The target is a probable nicotinate-nucleotide adenylyltransferase from Gammaproteobacteria.

Target sequence: MLKAIGVFGGAFAPLHNAHLRVAIEARERLDLTQVRLIPTARAPHRPDSRVSPQRRLEWLRAATRREKGLVVDDRELRRDGVSWTVDTLEELKSEFPKAALVLLMGADAFEHFHEWRNWRRILELAHVAVISRPGAEPEPSVEAAELLATRRAESAAVLHEQPAGWWLPLEMPALDISSTRIRRLLKLHRSVRGLVPDAILNMMTAADLAALTQDNDATKH

Starting minibinder sequence: SGPSEEEKEKMKEVLVRLLQRAIKEGSPEMFRKIVEYFERYARKTGMDPDVAEELFAEALEIAKQ

Computed backbone of the complex, before any changes:
């Protein structure tokens, strides 16, 4: 049986409690040795975030300090230019050649997975766990079905028996928490306590609030 | 009210390729997974059951060639 490592990328601007629940539940229910939270420097199809990459990293570390098995991985922040998931997976596979990698993504992202750079190569490097709300039935797009229709795992055990190329839905209660909602509440001078980890809230500054609430095209692009 | 003609044609092309692979490998398990996937696709998109049955049968006949 292979050890399995979760890969959880995102802007995390800010990290919120729904992100934490995804990472914790995935680690426990899929029996992952660890889940690596990998903040992005720059999305290939989105404008740069107003919150600095270094600040997002500080928030991630503060929020996960007491969570065994969650690892903050700053590799994408150390790259110049656009950071592609496939490149991150190549690096992780080189570092953990005997582990199965499990890429965590939401159901909406999964619908568009065939649009990701080198998505077929991603499946050579990793499994995909699709985070979904109860009752949702995520499926690969028609385009991705050629590889994924016959590769739906019947249980988490498959993720430890095979090195890559399988997918499964991971059903969990939906927490209606998003970075967009958090930023909107902050812009209205409303409390985000209970949505954002206290460790992050306790370190927020006026500059952080300004960066989170500035109008920019990031949420529209 | 179900997938468009373009979407159905794209699905049929994918089914043909999947079924051809299952036939070549002689894999009942792969065939079962293809059937299960298509059943979920048809349900999710609201495809008429008779249309779904015909579309699958057409793909299978093509794949056997």
């Amino acid at each position: 049986m292979l050890k399995a490592i979760g890969v959880f990328g995102g802007a995390f601007a800010p990290l919120h409690n729904a992100h934490l629940r995804v990472a914790i539940e995935a680690r426990e229910r899929l029996d992952l040795t660890q889940v690596r939270l990998i903040p992005t420097a720059r999305a290939p199809h989105r404008p740069d975030s107003r919150v600095s990459p270094q600040r997002r990293l500080e928030w991630l570390r503060a929020a996960t300090r007491r969570e065994k098995g969650l690892v903050v991985d700053d590799r994408e922040l150390r790259r110049d230019g656009v950071s592609w998931t496939v490149d991150t997976l190549e690096e992780l596979k080189s570092e953990f050649p005997k582990a199965a990698l499990v890429l965590l993504m939401g159901a909406d992202a999964f619908e568009h997975f065939h649009e990701w750079r080198n998505w077929r190569r991603i499946l050579e490097l990793a499994h995909v766990a699709v985070i979904s709300r109860p009752g949702a039935e995520p499926e690969p797009s028609v385009e991705a079905a050629e590889l994924l229709a016959t590769r739906r795992a019947e249980s988490a055990a498959v993720l430890h028996e095979q090195p890559a190329g399988w997918w499964l839905p991971l059903e969990m209660p939906a927490l209606d928490i998003s970075s967009t909602r958090i930023r909107r509440l902050l812009k209205l001078h409303r409390s985000v306590r209970g949505l954002v980890p206290d460790a992050i809230l306790n370190m927020m500054t006026a500059a952080d609030l300004a960066a989170l609430t500035q109008d920019n095209d990031a949420t529209k692009h | 009210s179900g997938p468009s003609e373009e979407e159905k044609e794209k699905m049929k092309e994918v089914l043909v390729r999947l079924l051809q692979r299952a036939i070549k490998e002689g894999s009942p398990e792969m065939f079962r997974k293809i059937v299960e996937y298509f059943e979920r696709y048809a349900r999710k998109t609201g495809m008429d059951p008779d249309v779904a049955e015909e579309l699958f049968a057409e793909a299978l006949e093509i794949a056997k060639q």

Every structure and every change in binding that follows is a model's prediction, not a measurement.

## Round 1: Lys33Gln and Tyr37Phe

We begin on the binder's second helix. Lys33 rests against target Thr150 and forms a salt bridge with Glu154, while Tyr37 lies over target Pro140, Ala145 and Ala149. The predicted outcome is a destabilized complex, so the starting design remains our baseline. Phe37 keeps the ring's contacts and binder Leu18 now reaches target Ala149, but neutral Gln33 gives up the salt bridge. That is a plausible cost, though we cannot separate the two edits.

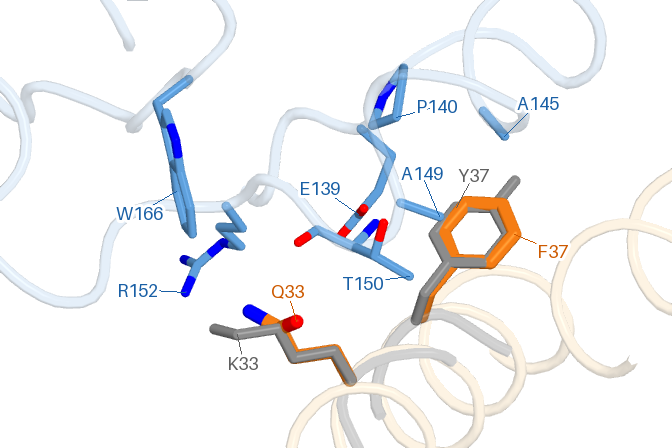
Lys33Gln and Tyr37Phe near target Pro140, Ala145, Ala149 and Thr150, with old side chains gray, new ones orange and target residues blue. Throughout, dashed lines are the polar contacts of just the one model drawn; the text follows the consensus of the predictions, so the two can differ.

## Round 2: Arg40Leu

Further along that helix, Arg40 leans on target Glu139 and pairs with its charge, despite the target's positive Arg152 nearby. Arg40Leu is expected to lower affinity sharply, and is dropped. The model cannot place this variant reliably. Perhaps a shorter, purely nonpolar side chain has little to offer this charged loop.

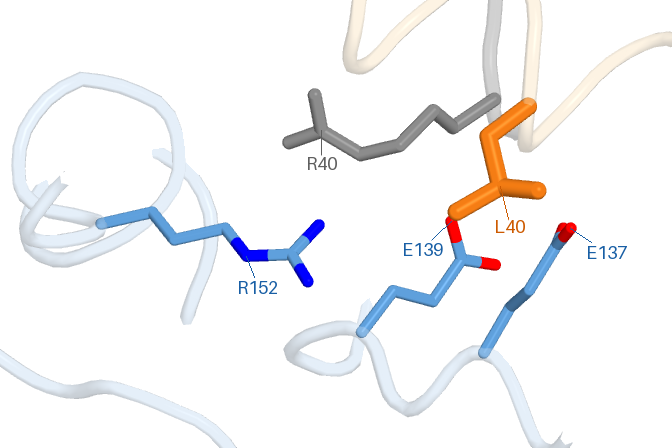
Arg40Leu beside target Glu137, Glu139 and Arg152.

## Round 3: Leu18Ile and Ile34Thr

Leu18, on the binder's first helix, touches target Glu146; Ile34, on the second, touches target Thr150. According to the model, these edits increase binding, and both enter the baseline. Ile18 still meets Glu146, Thr34 only grazes Thr150, and binder Arg43 loses its salt bridge to target Glu137. These changes do not explain the gain.

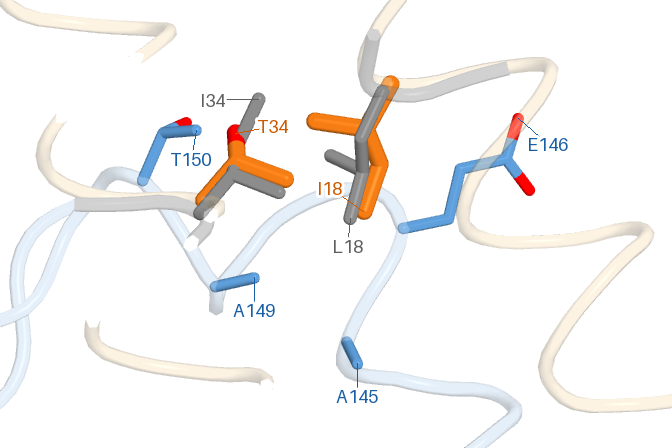
Leu18Ile and Ile34Thr with target Ala145, Glu146, Ala149 and Thr150.

## Round 4: Tyr37Trp

Now the binder ring covering target Pro140, Ala145 and Ala149 grows larger. In the Tyr37Trp variant, the computed interaction is weakened, so tyrosine stays. Trp37 holds both alanines but leaves Pro140, and binder Val14 loses target Ala145. In these surroundings, the bulkier ring seems to sit less comfortably.

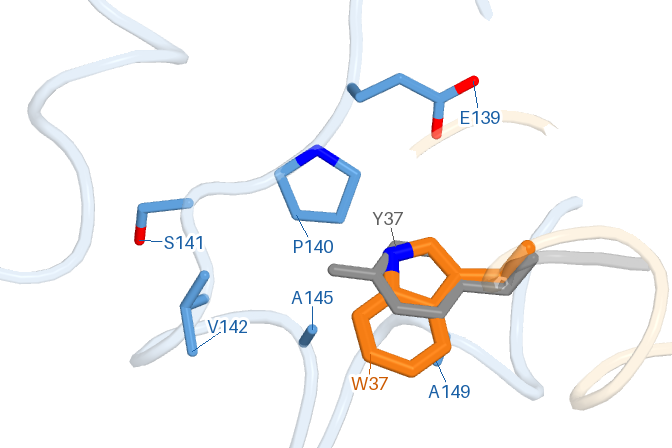
Tyr37Trp facing target Pro140, Ala145 and Ala149.

## Round 5: Glu7Pro and Ile18Leu

Glu7, early in the binder's first helix, has no lasting contact with the target, while Ile18 rests on target Glu146. In the model, the pair appears to leave the binder worse at binding, and neither edit is kept.

Leu18 adds target Ala149, and binder Arg43 regains its salt bridge. However, binder Val14 loses target Val142, and Lys33 loses its links to target Arg152 and Glu154. Proline can disturb a helix, but either edit could be responsible.

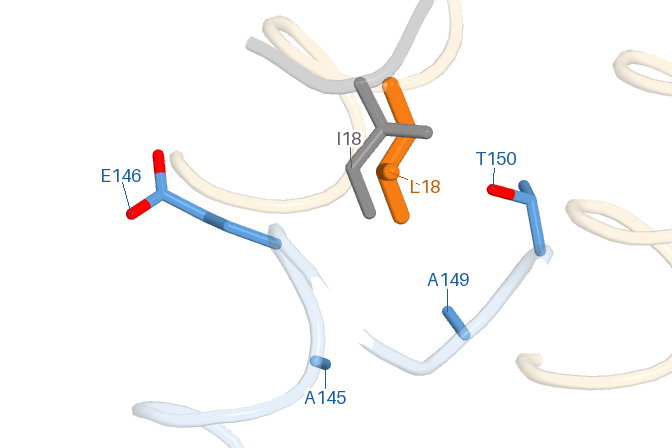
Ile18Leu beside target Glu146 and Ala149.

## Round 6: Lys33Gln

Here Lys33Gln comes alone. The baseline's lysine touches target Thr150 and Trp166, hydrogen-bonds to the Arg152 backbone and pairs with Glu154. Carrying this edit, the modelled complex appears less stable than the baseline, so lysine stays. Glutamine preserves the Thr150 contact and the hydrogen bond, but loses Trp166 and the salt bridge. Polarity alone apparently cannot replace lysine's charge and reach.

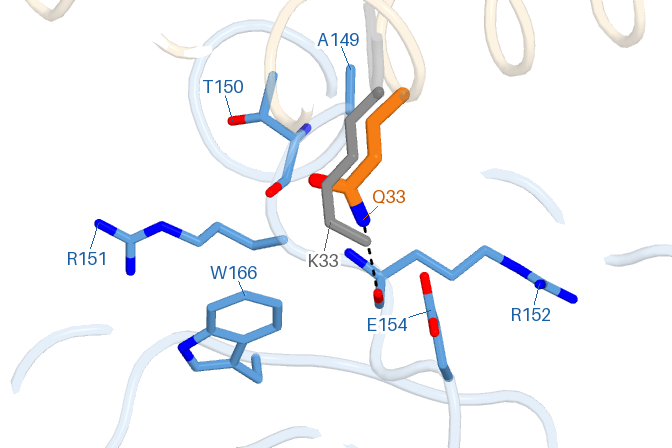
Lys33Gln among target Thr150, Arg152, Glu154 and Trp166.

## Round 7: Arg17Glu and Ile18Arg

Both of these first-helix residues press against target Glu146, and Arg17 also forms a salt bridge with it. The predicted outcome is a greatly destabilized complex, and the baseline stands. With no trustworthy bound structure, we can only infer why: Glu17 would face another negative charge, and Arg18 would bring a long, charged side chain into a packing position.

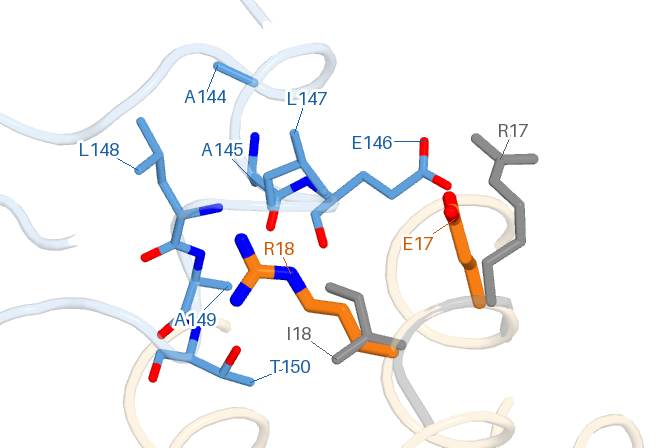
Arg17Glu and Ile18Arg, laid onto the baseline's pose, near target Ala145, Glu146 and Ala149.

## Round 8: Arg40Trp

We return to binder Arg40, paired with target Glu139 and close to the like charge of Arg152. Arg40Trp is expected to raise affinity, and it joins the baseline.

Trp40 lies against Glu139 and hydrogen-bonds to the backbone of target Glu137. Binder Tyr37 gains contact with Glu139 and hydrogen bonds to the target backbone at Pro140 and Ser141, although Lys33 loses target Trp166. Tryptophan may suit this loop because, like arginine and unlike leucine, it offers a flat group that can donate a hydrogen bond, yet it has no charge to repel Arg152.

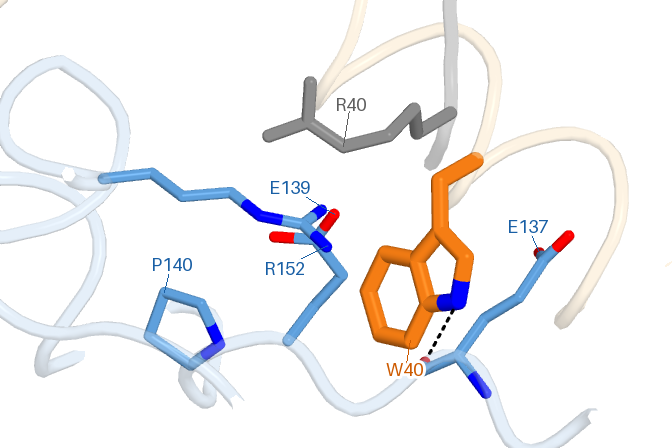
Arg40Trp with target Glu137, Glu139, Pro140 and Arg152.

## Round 9: Met30Lys

Met30, on the binder's second helix, sits against target Thr150. According to the model, Met30Lys decreases binding, so methionine remains. Lysine still touches Thr150, but brings its charge near target Arg151. That repulsion probably outweighs the gains elsewhere, where binder Ile18 reaches target Ala145 and binder Arg21 pairs with target Glu146.

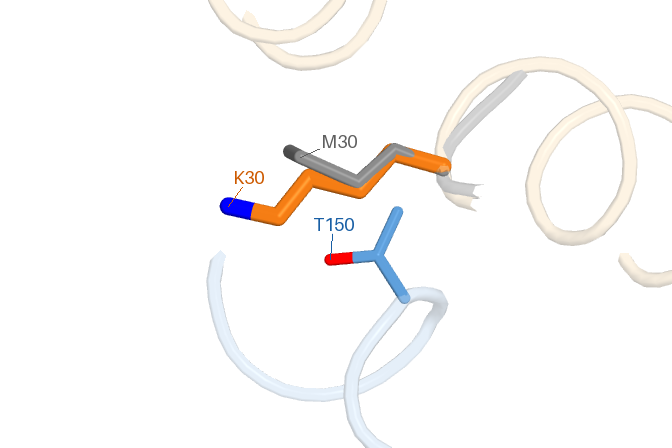
Met30Lys next to target Thr150.

## Round 10: Val14Asn

Val14, on the binder's first helix, nestles against Val142, Ala145 and Glu146 of a target helix. In the Val14Asn variant, the predicted interaction is severely weakened, and the edit is discarded. The model finds no dependable bound arrangement. Asparagine is close to valine in size, so the likely problem is burying a polar amide against a largely nonpolar patch.

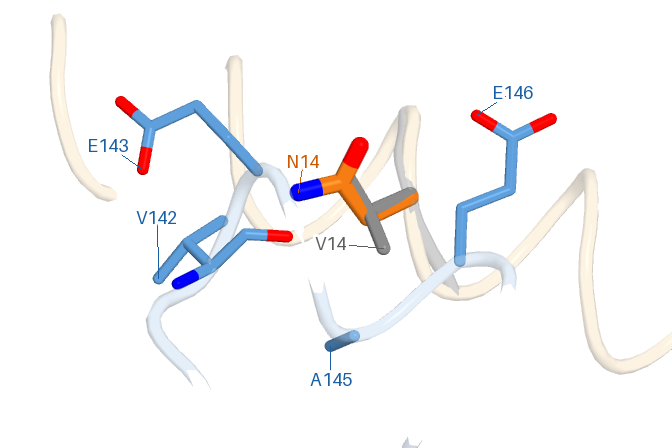
Val14Asn, laid onto the baseline's pose, with target Val142, Ala145 and Glu146.

## Round 11: Met11Val and Ile18Leu

On the same binder helix, Met11 touches target Val142 and Ile18 touches target Glu146. In the model, these edits appear to make a poorer binder, and the baseline holds. Both new residues keep the same partners, so the contacts offer no explanation.

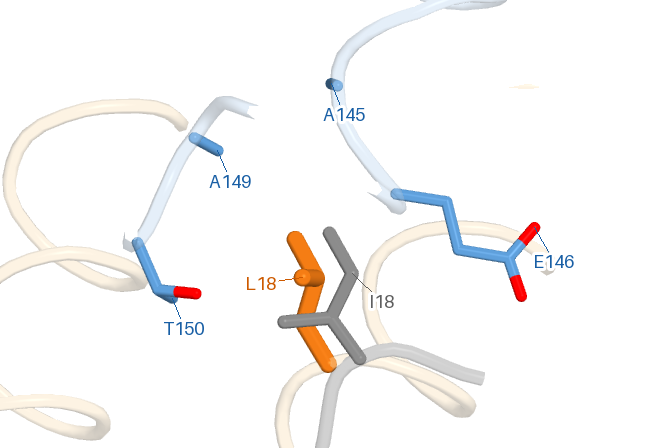
Ile18Leu near target Ala145, Glu146 and Ala149.

## Round 12: Met30Tyr and Trp40Gly

Binder Met30 meets target Thr150, while Trp40 engages target Glu139 and the Glu137 backbone. Carrying both edits, the modelled complex appears far less stable than the baseline, and neither goes forward. The binder's placement is now uncertain. Glycine removes the entire ring and tends to loosen helices, which makes it a reasonable suspect, but Tyr30 may contribute.

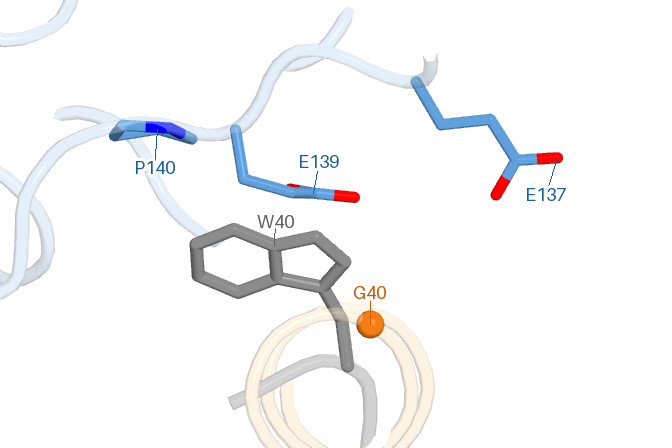
Trp40Gly beside target Glu137, Glu139 and Pro140.

## Round 13: Ile18Leu and Trp40Arg

These edits restore starting residues where Ile18 meets target Glu146 and Trp40 meets target Glu137 and Glu139. The predicted outcome is a strongly destabilized complex, so the baseline is unchanged.

Leu18 adds target Ala149, and Arg40 recovers its salt bridge along with its uneasy closeness to target Arg152. Binder Val14 loses target Val142 and Glu146, and Tyr37 loses target Glu139. This fits the preference for tryptophan in round 8, although Leu18 may share the cost.

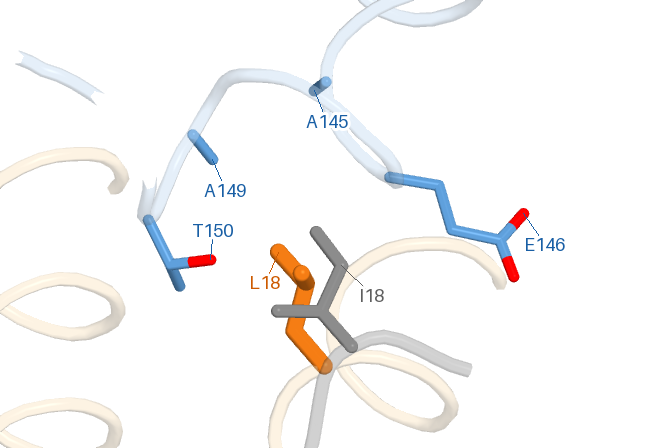
Ile18Leu with target Glu146, Ala149 and Thr150.

## Round 14: Val14Ala and Met30His

Binder Val14 covers target Val142, Ala145 and Glu146, and Met30 touches target Thr150. Together, the edits are expected to lower affinity greatly, and both are dropped. His30 keeps Thr150 and binder Ile18 picks up Ala145, but Ala14 merely brushes Val142. Alanine may be too small to fill this space, though its effect is not isolated.

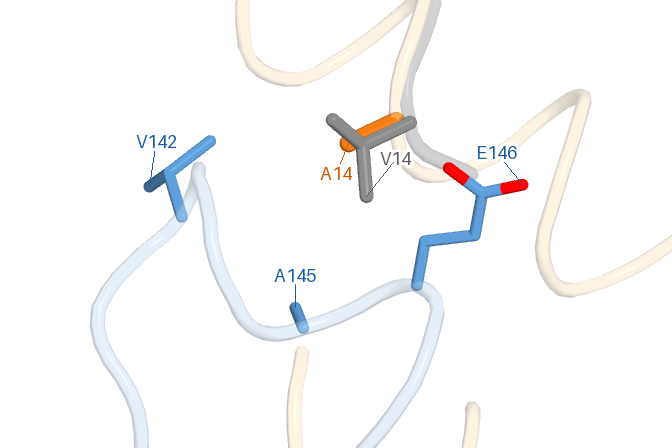
Val14Ala opposite target Val142, Ala145 and Glu146.

## Round 15: Met11Trp and Ile18Glu

Again we have binder Met11 against target Val142 and Ile18 against target Glu146. According to the model, this pair decreases binding steeply, and the baseline stays. No reliable complex emerges to inspect. Glu18 could repel Glu146, Trp11 could crowd Val142, or both could happen.

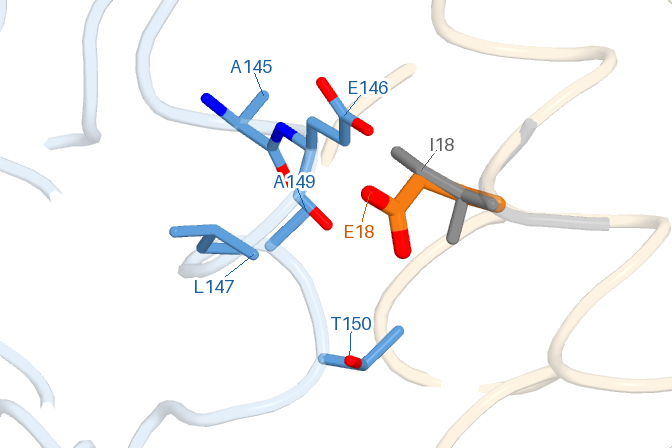
Ile18Glu, laid onto the baseline's pose, near target Ala145, Glu146 and Ala149.

## Round 16: Ile18Leu and Tyr37Trp

Binder Ile18 touches target Glu146. Tyr37 now spans target Glu139, Pro140, Ala145 and Ala149, with hydrogen bonds to the backbone from Pro140 to Val142. In this variant, the computed interaction is strengthened, and both edits enter the baseline.

Leu18 spreads across Ala145, Glu146 and Ala149. Trp37 keeps tyrosine's packing partners and adds Val142, retaining only the hydrogen bond to Pro140. Binder Trp40 trades its hydrogen bond for contact with Pro140, Lys44 pairs with target Glu111, and Val14 releases target Ala145 and Glu146.

Recall that Trp37 lowers predicted binding in round 4, alongside Ile18 and Arg40. Its value seems to depend on its neighbors, though we cannot tell whether Leu18, Trp40 or both make the difference.

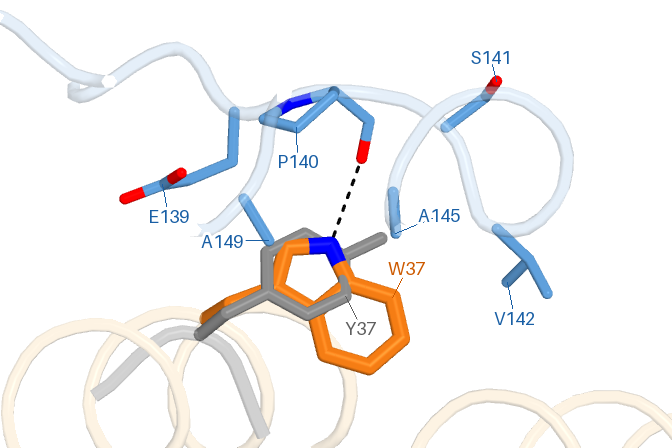
Tyr37Trp among target Glu139, Pro140, Val142, Ala145 and Ala149.

## Round 17: Met11Val and Arg21Leu

On the binder's first helix, Met11 touches target Val142, and Arg21 hydrogen-bonds to the backbone of target Glu146. Carrying these edits, the modelled complex appears much less stable than the baseline, and neither is kept. The binder shifts: Val11 scarcely reaches Val142, Val14 loses it, and Leu21 has no consistent partner. Shortening both side chains may deprive this helix of its anchors.

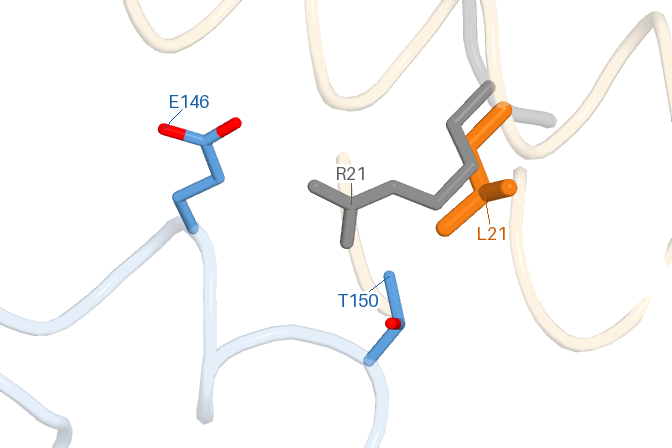
Arg21Leu near target Glu146 and Thr150.

## What the predictions favor

The best design comes from round 16 and is predicted to bind far better than the start, with a confidently modelled interface. It carries Ile34Thr, Tyr37Trp and Arg40Trp, with position 18 back at leucine.

Final sequence: SGPSEEEKEKMKEVLVRLLQRAIKEGSPEMFRKTVEWFEWYARKTGMDPDVAEELFAEALEIAKQ

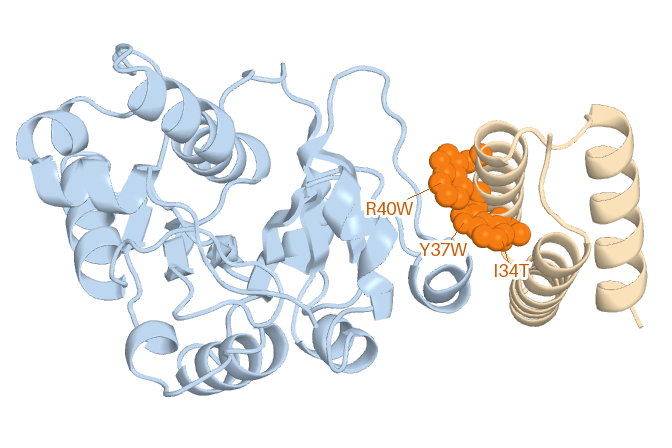
The whole final complex, with the target pale blue, the binder pale orange and side chains that differ from the start as orange spheres.

The predictions favor broad aromatic side chains at binder positions 37 and 40, covering the target's Glu139 and Pro140 loop and the adjoining helix. Tryptophan at 40 helps as a single edit; at 37, it is favored only in the company of Leu18 and Trp40. On the first helix, nonpolar Met11 and Val14 cover target Val142, while Leu18 meets target Ala145, Glu146 and Ala149. Whether leucine or isoleucine suits position 18 appears to depend on context, and Thr34's own contribution is unresolved.

Around that center, the model favors positive side chains facing the target's glutamates. The clearest case is binder Lys33 with target Glu154. Binder Lys10, Arg17, Arg32, Arg43 and Lys44 also form salt bridges, and Arg21 holds the target backbone, though none of these is tested alone.

Positive charge is not welcome everywhere: uncharged Met30 and Trp40 fare better near target Arg151 and Arg152. The predictions also argue against polar asparagine at 14 and leucine at 40. More tentatively, since the evidence comes from paired edits, they discourage shrinking positions 11, 14 and 21, or placing acids at 17 and 18 opposite target Glu146.